Scientist: Which surface of the target, ADP-ribosylation factor-like protein 2, does this 63-residue minibinder cover?

The target is: MGFQKILKKMKAKEKEMRILILGLDNAGKTTVLKHLNNEDPTIISPTLGFNIKTILYGDYKLNMWDVGGQKSLRSYWKNYFESTDGIVWVVDSVDARRLDDCCRELHVLIEEERLVGASVLILANKADLPGAVSLEQIRQRLELDRITTHHWKIVRVSAMTGENVVPAISWLVNDISQRIFTF

The starting binder is: PPNFEGYTLEEIERAYDDLYDGTDDYLKNNPELSEDEAIEIARAADDILIIAMQWMAILEAQQ

Folding the sequences together gives this model.
């Protein structure tokens, strides 16, 4: 039995979920994490490198993998991809100029064989700010309806105020738990 | 070692691949291991692989 299969047994025994937090630079990835940890989201340090934060959510242990910067994911991160249960893709709702880049990068990620079956949560962040594009526009510009191989949901959030962050994460945890921990 | 200070990015990438593939081969070639023994080996390797990924991310941010 190979390395990844043994890791899956370990995670099931420990009720652990591994979640990637991704998105273009400045989309609000770190702010989302700080809100979930009850940290002050107005005190932001740049993410230097790769951060892993463990969050207790009910009976589950969420290992949140914040990949900092705009560096491409490398093919040599096999453990990172194959052990991933969920993806949180953070979108800057006021930066419409980058939505085409978001679409391209998201769909490259979704087509990664090592991420097959992972639950996908799209956070339309900064929805509280003037000039934020609508949820429907983001759904269309990101071509989310093309995603047929993963369960996905898009939620309008404000990481700074906390609006809808908990309900969005609750959906992700429930979707993962129904897939990973049921027989 | 879990501290990769002084390593180049290429050296850490090679160490990552060697550990990952070596662990995978060991587990596959030793099917008589108990589940608990296999988990212990996988956890030990996974901890080091995570540290390697964190150092690679640090070095990439400095470029």
């Amino acid at each position: 039995m190979g390395f990844q299969k043994i890791l899956k047994k370990m995670k099931a025994k420990e009720k652990e979920m591994r979640i990637l937090i991704l998105g273009l630079d400045n989309a609000g990835k770190t702010t989302v994490l700080k809100h979930l940890n009850n940290e002050d989201p107005t005190i932001i340090s740049p993410t230097l490198g790769f951060n892993i934060k463990t969050i207790l959510y009910g009976d589950y242990k969420l290992n949140m993998w914040d990949v900092g910067g705009q560096k491409s994911l490398r093919s040599y991160w096999k453990n990172y991809f194959e052990s991933t249960d969920g993806i949180v893709w953070v979108v800057d709702s006021v930066d419409a100029r980058r939505l085409d880049d978001c679409c391209r990068e998201l769909h490259v990620l979704i087509e990664e064989e090592r991420l097959v079956g992972a639950s996908v949560l799209i956070l339309a962040n900064k929805a509280d700010l003037p000039g934020a594009v609508s949820l429907e526009q983001i759904r269309q510009r990101l071509e989310l309806d093309r995603i047929t191989t993963h369960h996905w949901k898009i939620v309008r959030v404000s990481a700074m105020t906390g609006e809808n962050v908990v309900p969005a994460i609750s959906w992700l945890v429930n979707d993962i738990s129904q897939r990973i921990f049921t027989f | 070692p879990p501290n990769f200070e002084g390593y180049t990015l290429e050296e850490i990438e090679r160490a990552y691949d060697d550990l990952y593939d070596g662990t995978d081969d060991y587990l596959k070639n030793n099917p008589e291991l108990s589940e608990d023994e296999a988990i212990e080996i996988a956890r030990a390797a996974d901890d080091i692989l995570i540290i390697a990924m964190q150092w690679m991310a640090i070095l990439e941010a400095q470029q």

Colleague: Its two helices cover the target's N-terminal helix, including F3, I6, L7 and M10, and reach an aromatic patch around F50 and W65. All the structures, and every gain, loss or tie in binding, are computed estimates rather than measurements.

Scientist: Does A38L make it bind better?

Colleague: No, predicted binding stays about the same. In the binder's second helix, leucine rests against the target's I6 just as alanine does, so the extra bulk seems tolerated but unrewarded.

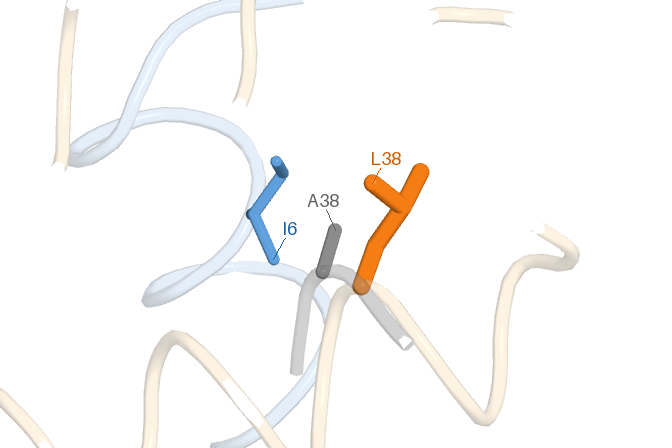
A38L beside the target's I6, with the old side chain gray, the new one orange and target residues blue. Each close-up shows one of several predicted models, with close polar atoms joined by dashes; a bond that most other predictions lack is treated as absent in the text.

Scientist: Give me a call on A42Q: keep, cut or indifferent?

Colleague: Cut; predicted binding is far worse. The binder's A42 nestles against the target's F3 and I6, and the glutamine variant cannot be placed reliably. A longer, polar side chain probably doesn't fit that greasy spot.

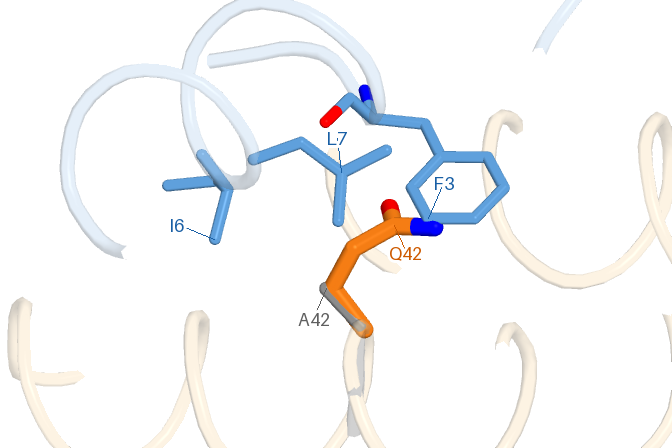
A42Q laid onto the earlier design's pose, with the target's F3, I6 and L7.

Scientist: Does A38T/R43G hold the target more firmly than the incumbent does?

Colleague: No, less firmly in the prediction. Threonine only grazes the target's I6. Glycine gives up arginine's salt bridge to target E14 and most of its contact with M10, and may also loosen the helix. Either change could be responsible.

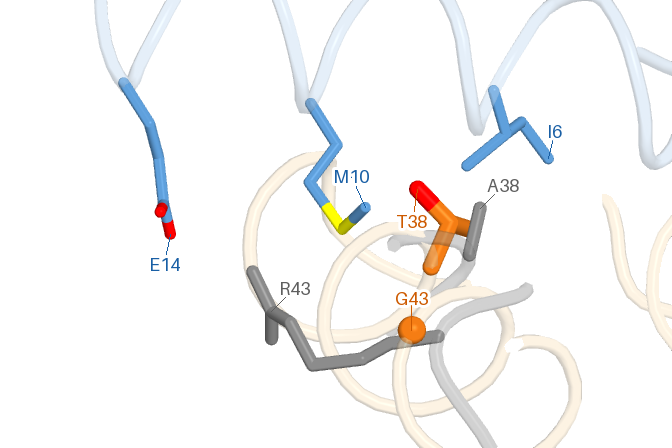
A38T/R43G with the target's I6, M10 and E14.

Scientist: What happens if we go with K28W?

Colleague: Little, by the prediction. This first-helix lysine lies against the target's G2. Tryptophan keeps that contact and adds M1, but covering more of the target's tip brings no evident benefit.

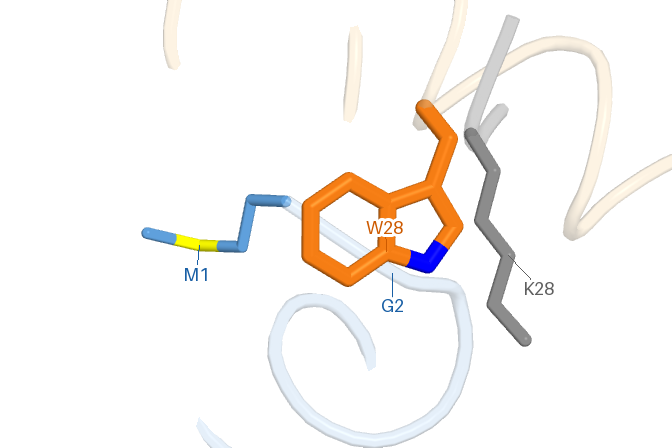
K28W with the target's M1 and G2.

Scientist: Is R43K any better?

Colleague: No, computed binding is about level. Lysine still lies along the target's M10 but loses the salt bridge to E14, which suggests that bridge is dispensable.

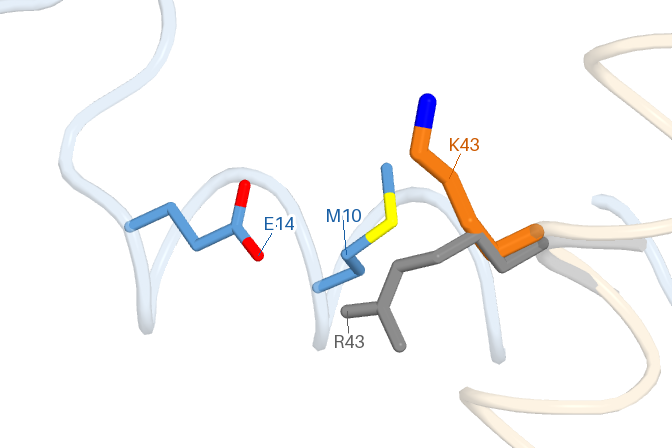
R43K with the target's M10 and E14.

Scientist: Keep or cut A38S?

Colleague: Indifferent; predicted binding is flat. Serine touches the target's I6, as alanine and leucine do, so this position appears to accept some range of size and polarity.

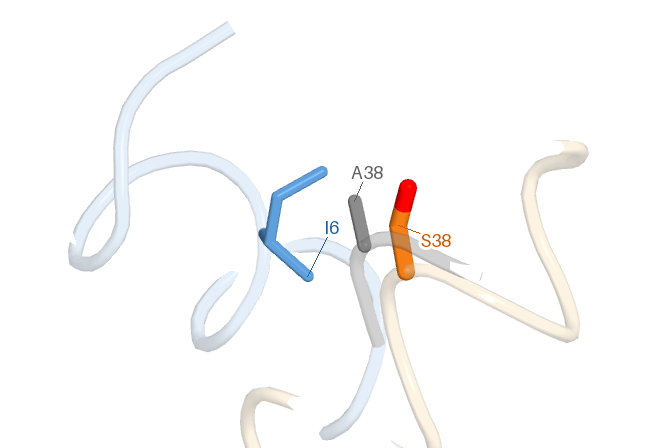
A38S with the target's I6.

Scientist: I'm curious whether I50L gives a firmer hold.

Colleague: No, the modelled hold is about as firm. The binder's isoleucine sits against target W65, while leucine only brushes W65 and Y80. Staying hydrophobic may be enough here.

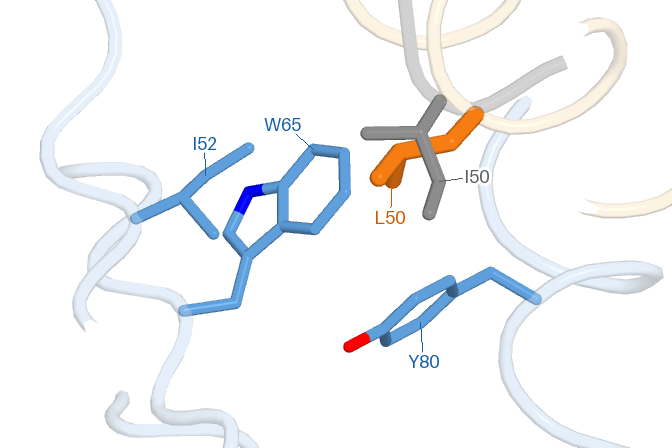
I50L with the target's I52, W65 and Y80.

Scientist: What does E13Q/A42N do to binding?

Colleague: It is predicted to get far weaker. The incumbent's E13 pairs with target R74 and its A42 meets F3 and I6, but this variant has no trustworthy placement. Given A42Q, I suspect crowding by asparagine, though this round cannot separate the changes.

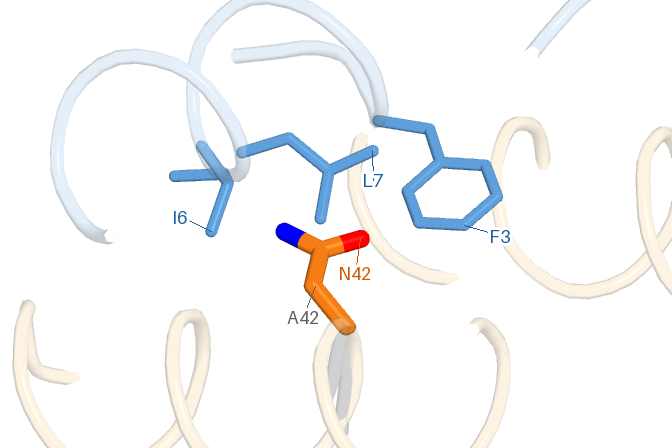
A42N laid onto the earlier design's pose, with the target's F3, I6 and L7.

Scientist: Does D46I/A57L improve things?

Colleague: No, predicted binding hardly moves. Isoleucine trades aspartate's salt bridge to target R18 for wider contact with F3, L7, M10 and Y80. Leucine keeps target F50 and exchanges G49 for S72 and Y76. Meanwhile the binder's A42 loses target I6, so gains and losses may cancel.

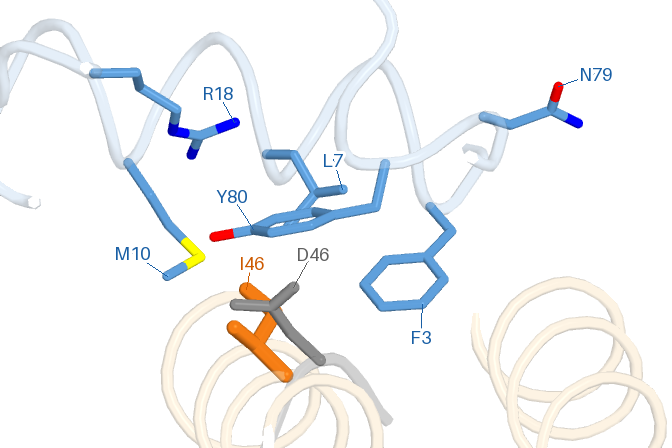
D46I with the target's F3, L7, M10, R18, N79 and Y80.

Scientist: Your call on Y20F/I50S?

Colleague: Cut; computed binding worsens. Phenylalanine stays against the target's F3 but lacks the hydroxyl that hydrogen-bonds to Q4 and E82. Serine still reaches target W65, with much less nonpolar surface to offer. Either loss could matter.

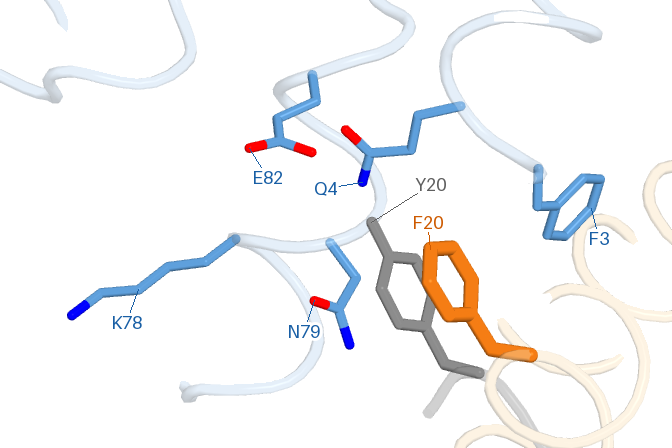
Y20F with the target's F3, Q4, K78, N79 and E82.

Scientist: Would Y16F/D46E leave the target more firmly bound?

Colleague: No, about equally by the prediction. Phenylalanine drops tyrosine's hydrogen bond to the backbone of target N79 and just skims Y76. Glutamate preserves aspartate's charge, its contact with target L7 and its bridge to R18.

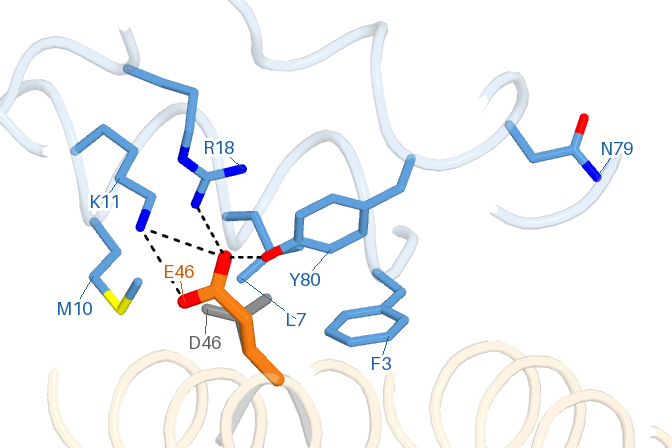
D46E with the target's F3, L7, M10, K11, R18, N79 and Y80.

Scientist: And if we go with Y16H?

Colleague: Expected binding is roughly unchanged. Histidine leans on the target's N79 and Y80 in place of the backbone hydrogen bond, another sign that this bond is optional.

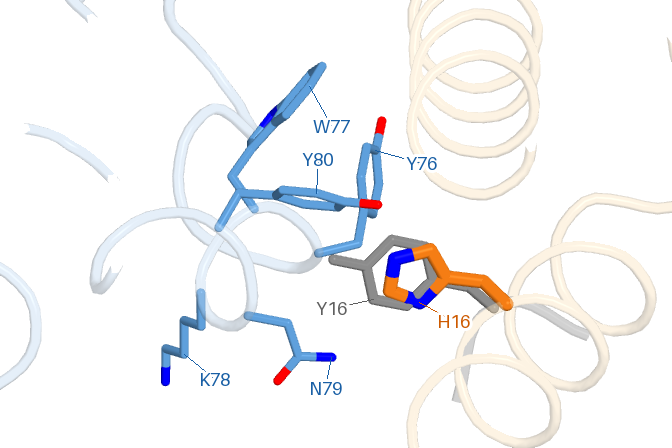
Y16H with the target's Y76, W77, K78, N79 and Y80.

Scientist: Does Y20F alone help?

Colleague: No, predicted binding is much the same. The ring lies against the target's F3 and Q4 without tyrosine's hydrogen bonds. That points to I50S as the likely cost in the earlier pair, and to target W65 preferring a hydrophobic partner.

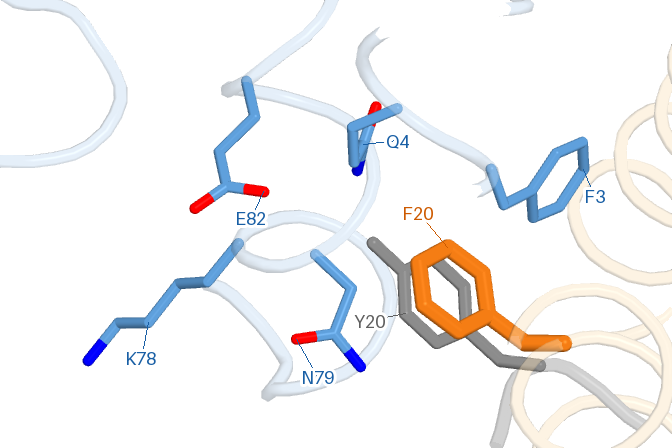
Y20F with the target's F3, Q4, K78, N79 and E82.

Scientist: Keep, cut or indifferent on L27V?

Colleague: Indifferent; modelled binding holds steady. Leucine touches the target's F3 and I6, and the shorter valine touches G2 and I6. Other binder residues surround F3, which may cushion the loss.

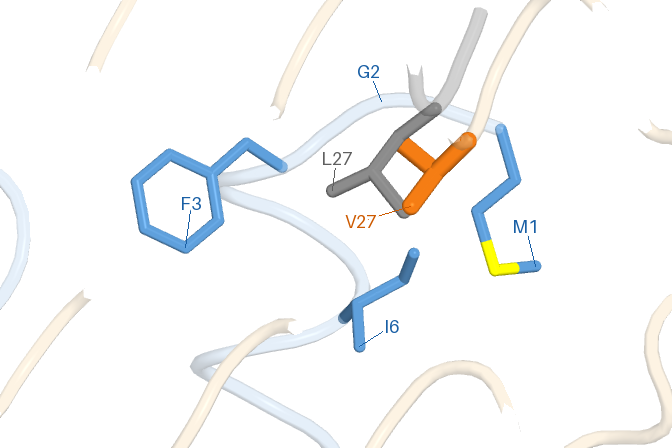
L27V with the target's M1, G2, F3 and I6.

Scientist: How firmly does E13Q/D46K hold the target, compared with the incumbent?

Colleague: Far more firmly in the prediction, and it becomes the incumbent. Glutamine swaps the salt bridge to target R74 for a hydrogen bond to N79. Lysine loses aspartate's bridge to target R18, now a like-charged neighbor, but pairs with E16 and E82 while its stem lies against L7 and F81. The binder's Y20 and L49 also gain target F81, and its Q54 bonds to the backbone of target F50.

Reversing the charge plausibly suits those target glutamates, but neither change appears alone, so neither gets sole credit. The result does strengthen the suspicion against A42N in its pairing with E13Q.

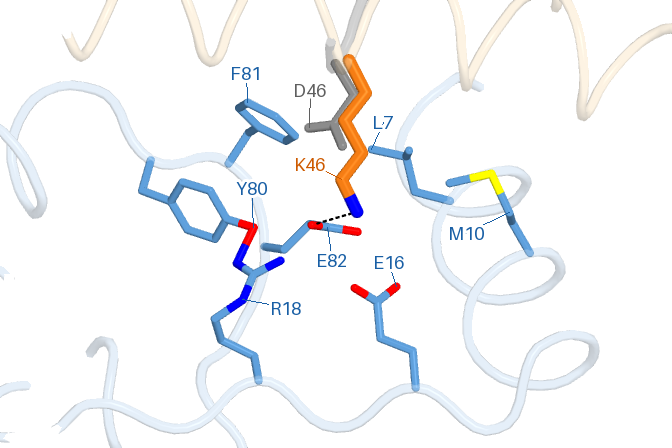
D46K with the target's L7, M10, E16, R18, Y80, F81 and E82.

Scientist: What happens if we add A61M?

Colleague: Predicted binding improves, so it is carried forward too. Near the end of the binder's second helix, alanine only grazes target K71, and methionine grazes K71 and S72. Such light contacts don't explain the gain.

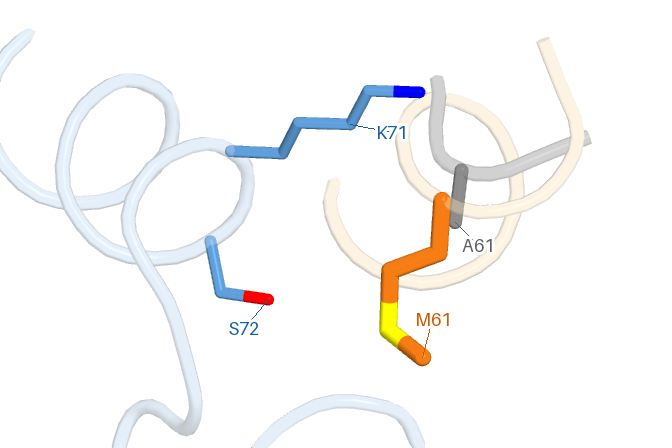
A61M with the target's K71 and S72.

Scientist: Does K28A make that design bind better?

Colleague: No, predicted binding is far worse, so lysine stays. Alanine loses the target's G2 and finds no lasting contact, and the binder's Q13 loses its hydrogen bond to target N79. Since tryptophan is tolerated in the starting design, reach may matter more than charge, although the contacts only partly explain so large a drop.

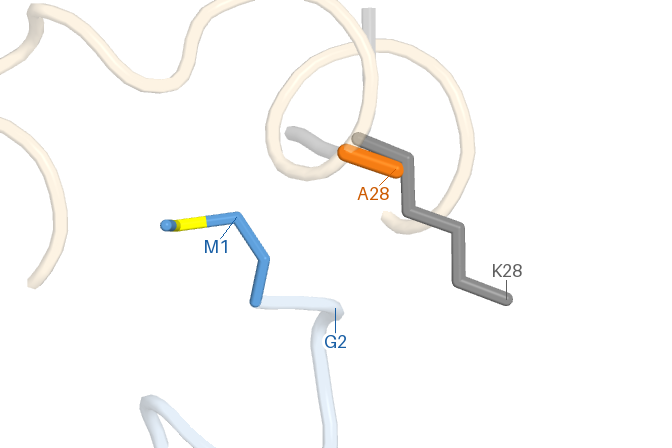
K28A with the target's M1 and G2.

Scientist: Which design comes out best overall?

Colleague: The one carrying E13Q/D46K/A61M, predicted to bind far better than the start, with a confidently modelled interface.

Its sequence is: PPNFEGYTLEEIQRAYDDLYDGTDDYLKNNPELSEDEAIEIARAAKDILIIAMQWMAILEMQQ

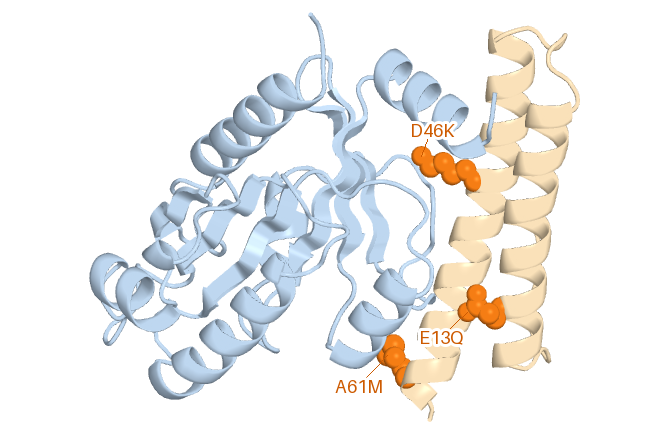
The whole final complex, with the target pale blue, the binder pale orange and the side chains that differ from the start as orange spheres.

Scientist: So what does this target want from a binder?

Colleague: The predictions favor a snug, largely nonpolar cradle for the target's F3 and I6, built around binder positions 20, 27, 42 and 49. Position 42 does best as alanine, position 20 accepts tyrosine or phenylalanine, and position 28 seems to need a side chain long enough to reach target G2. Further along, the binder's I50 and M53 supply hydrophobic cover for target W65 and F81.

They also favor lysine at binder position 46, facing target E16 and E82, together with glutamine at 13 and methionine at 61. Binder positions 16 and 38 look more forgiving. Avoid larger polar residues at 42, alanine at 28, the A38T/R43G pair and probably serine at 50.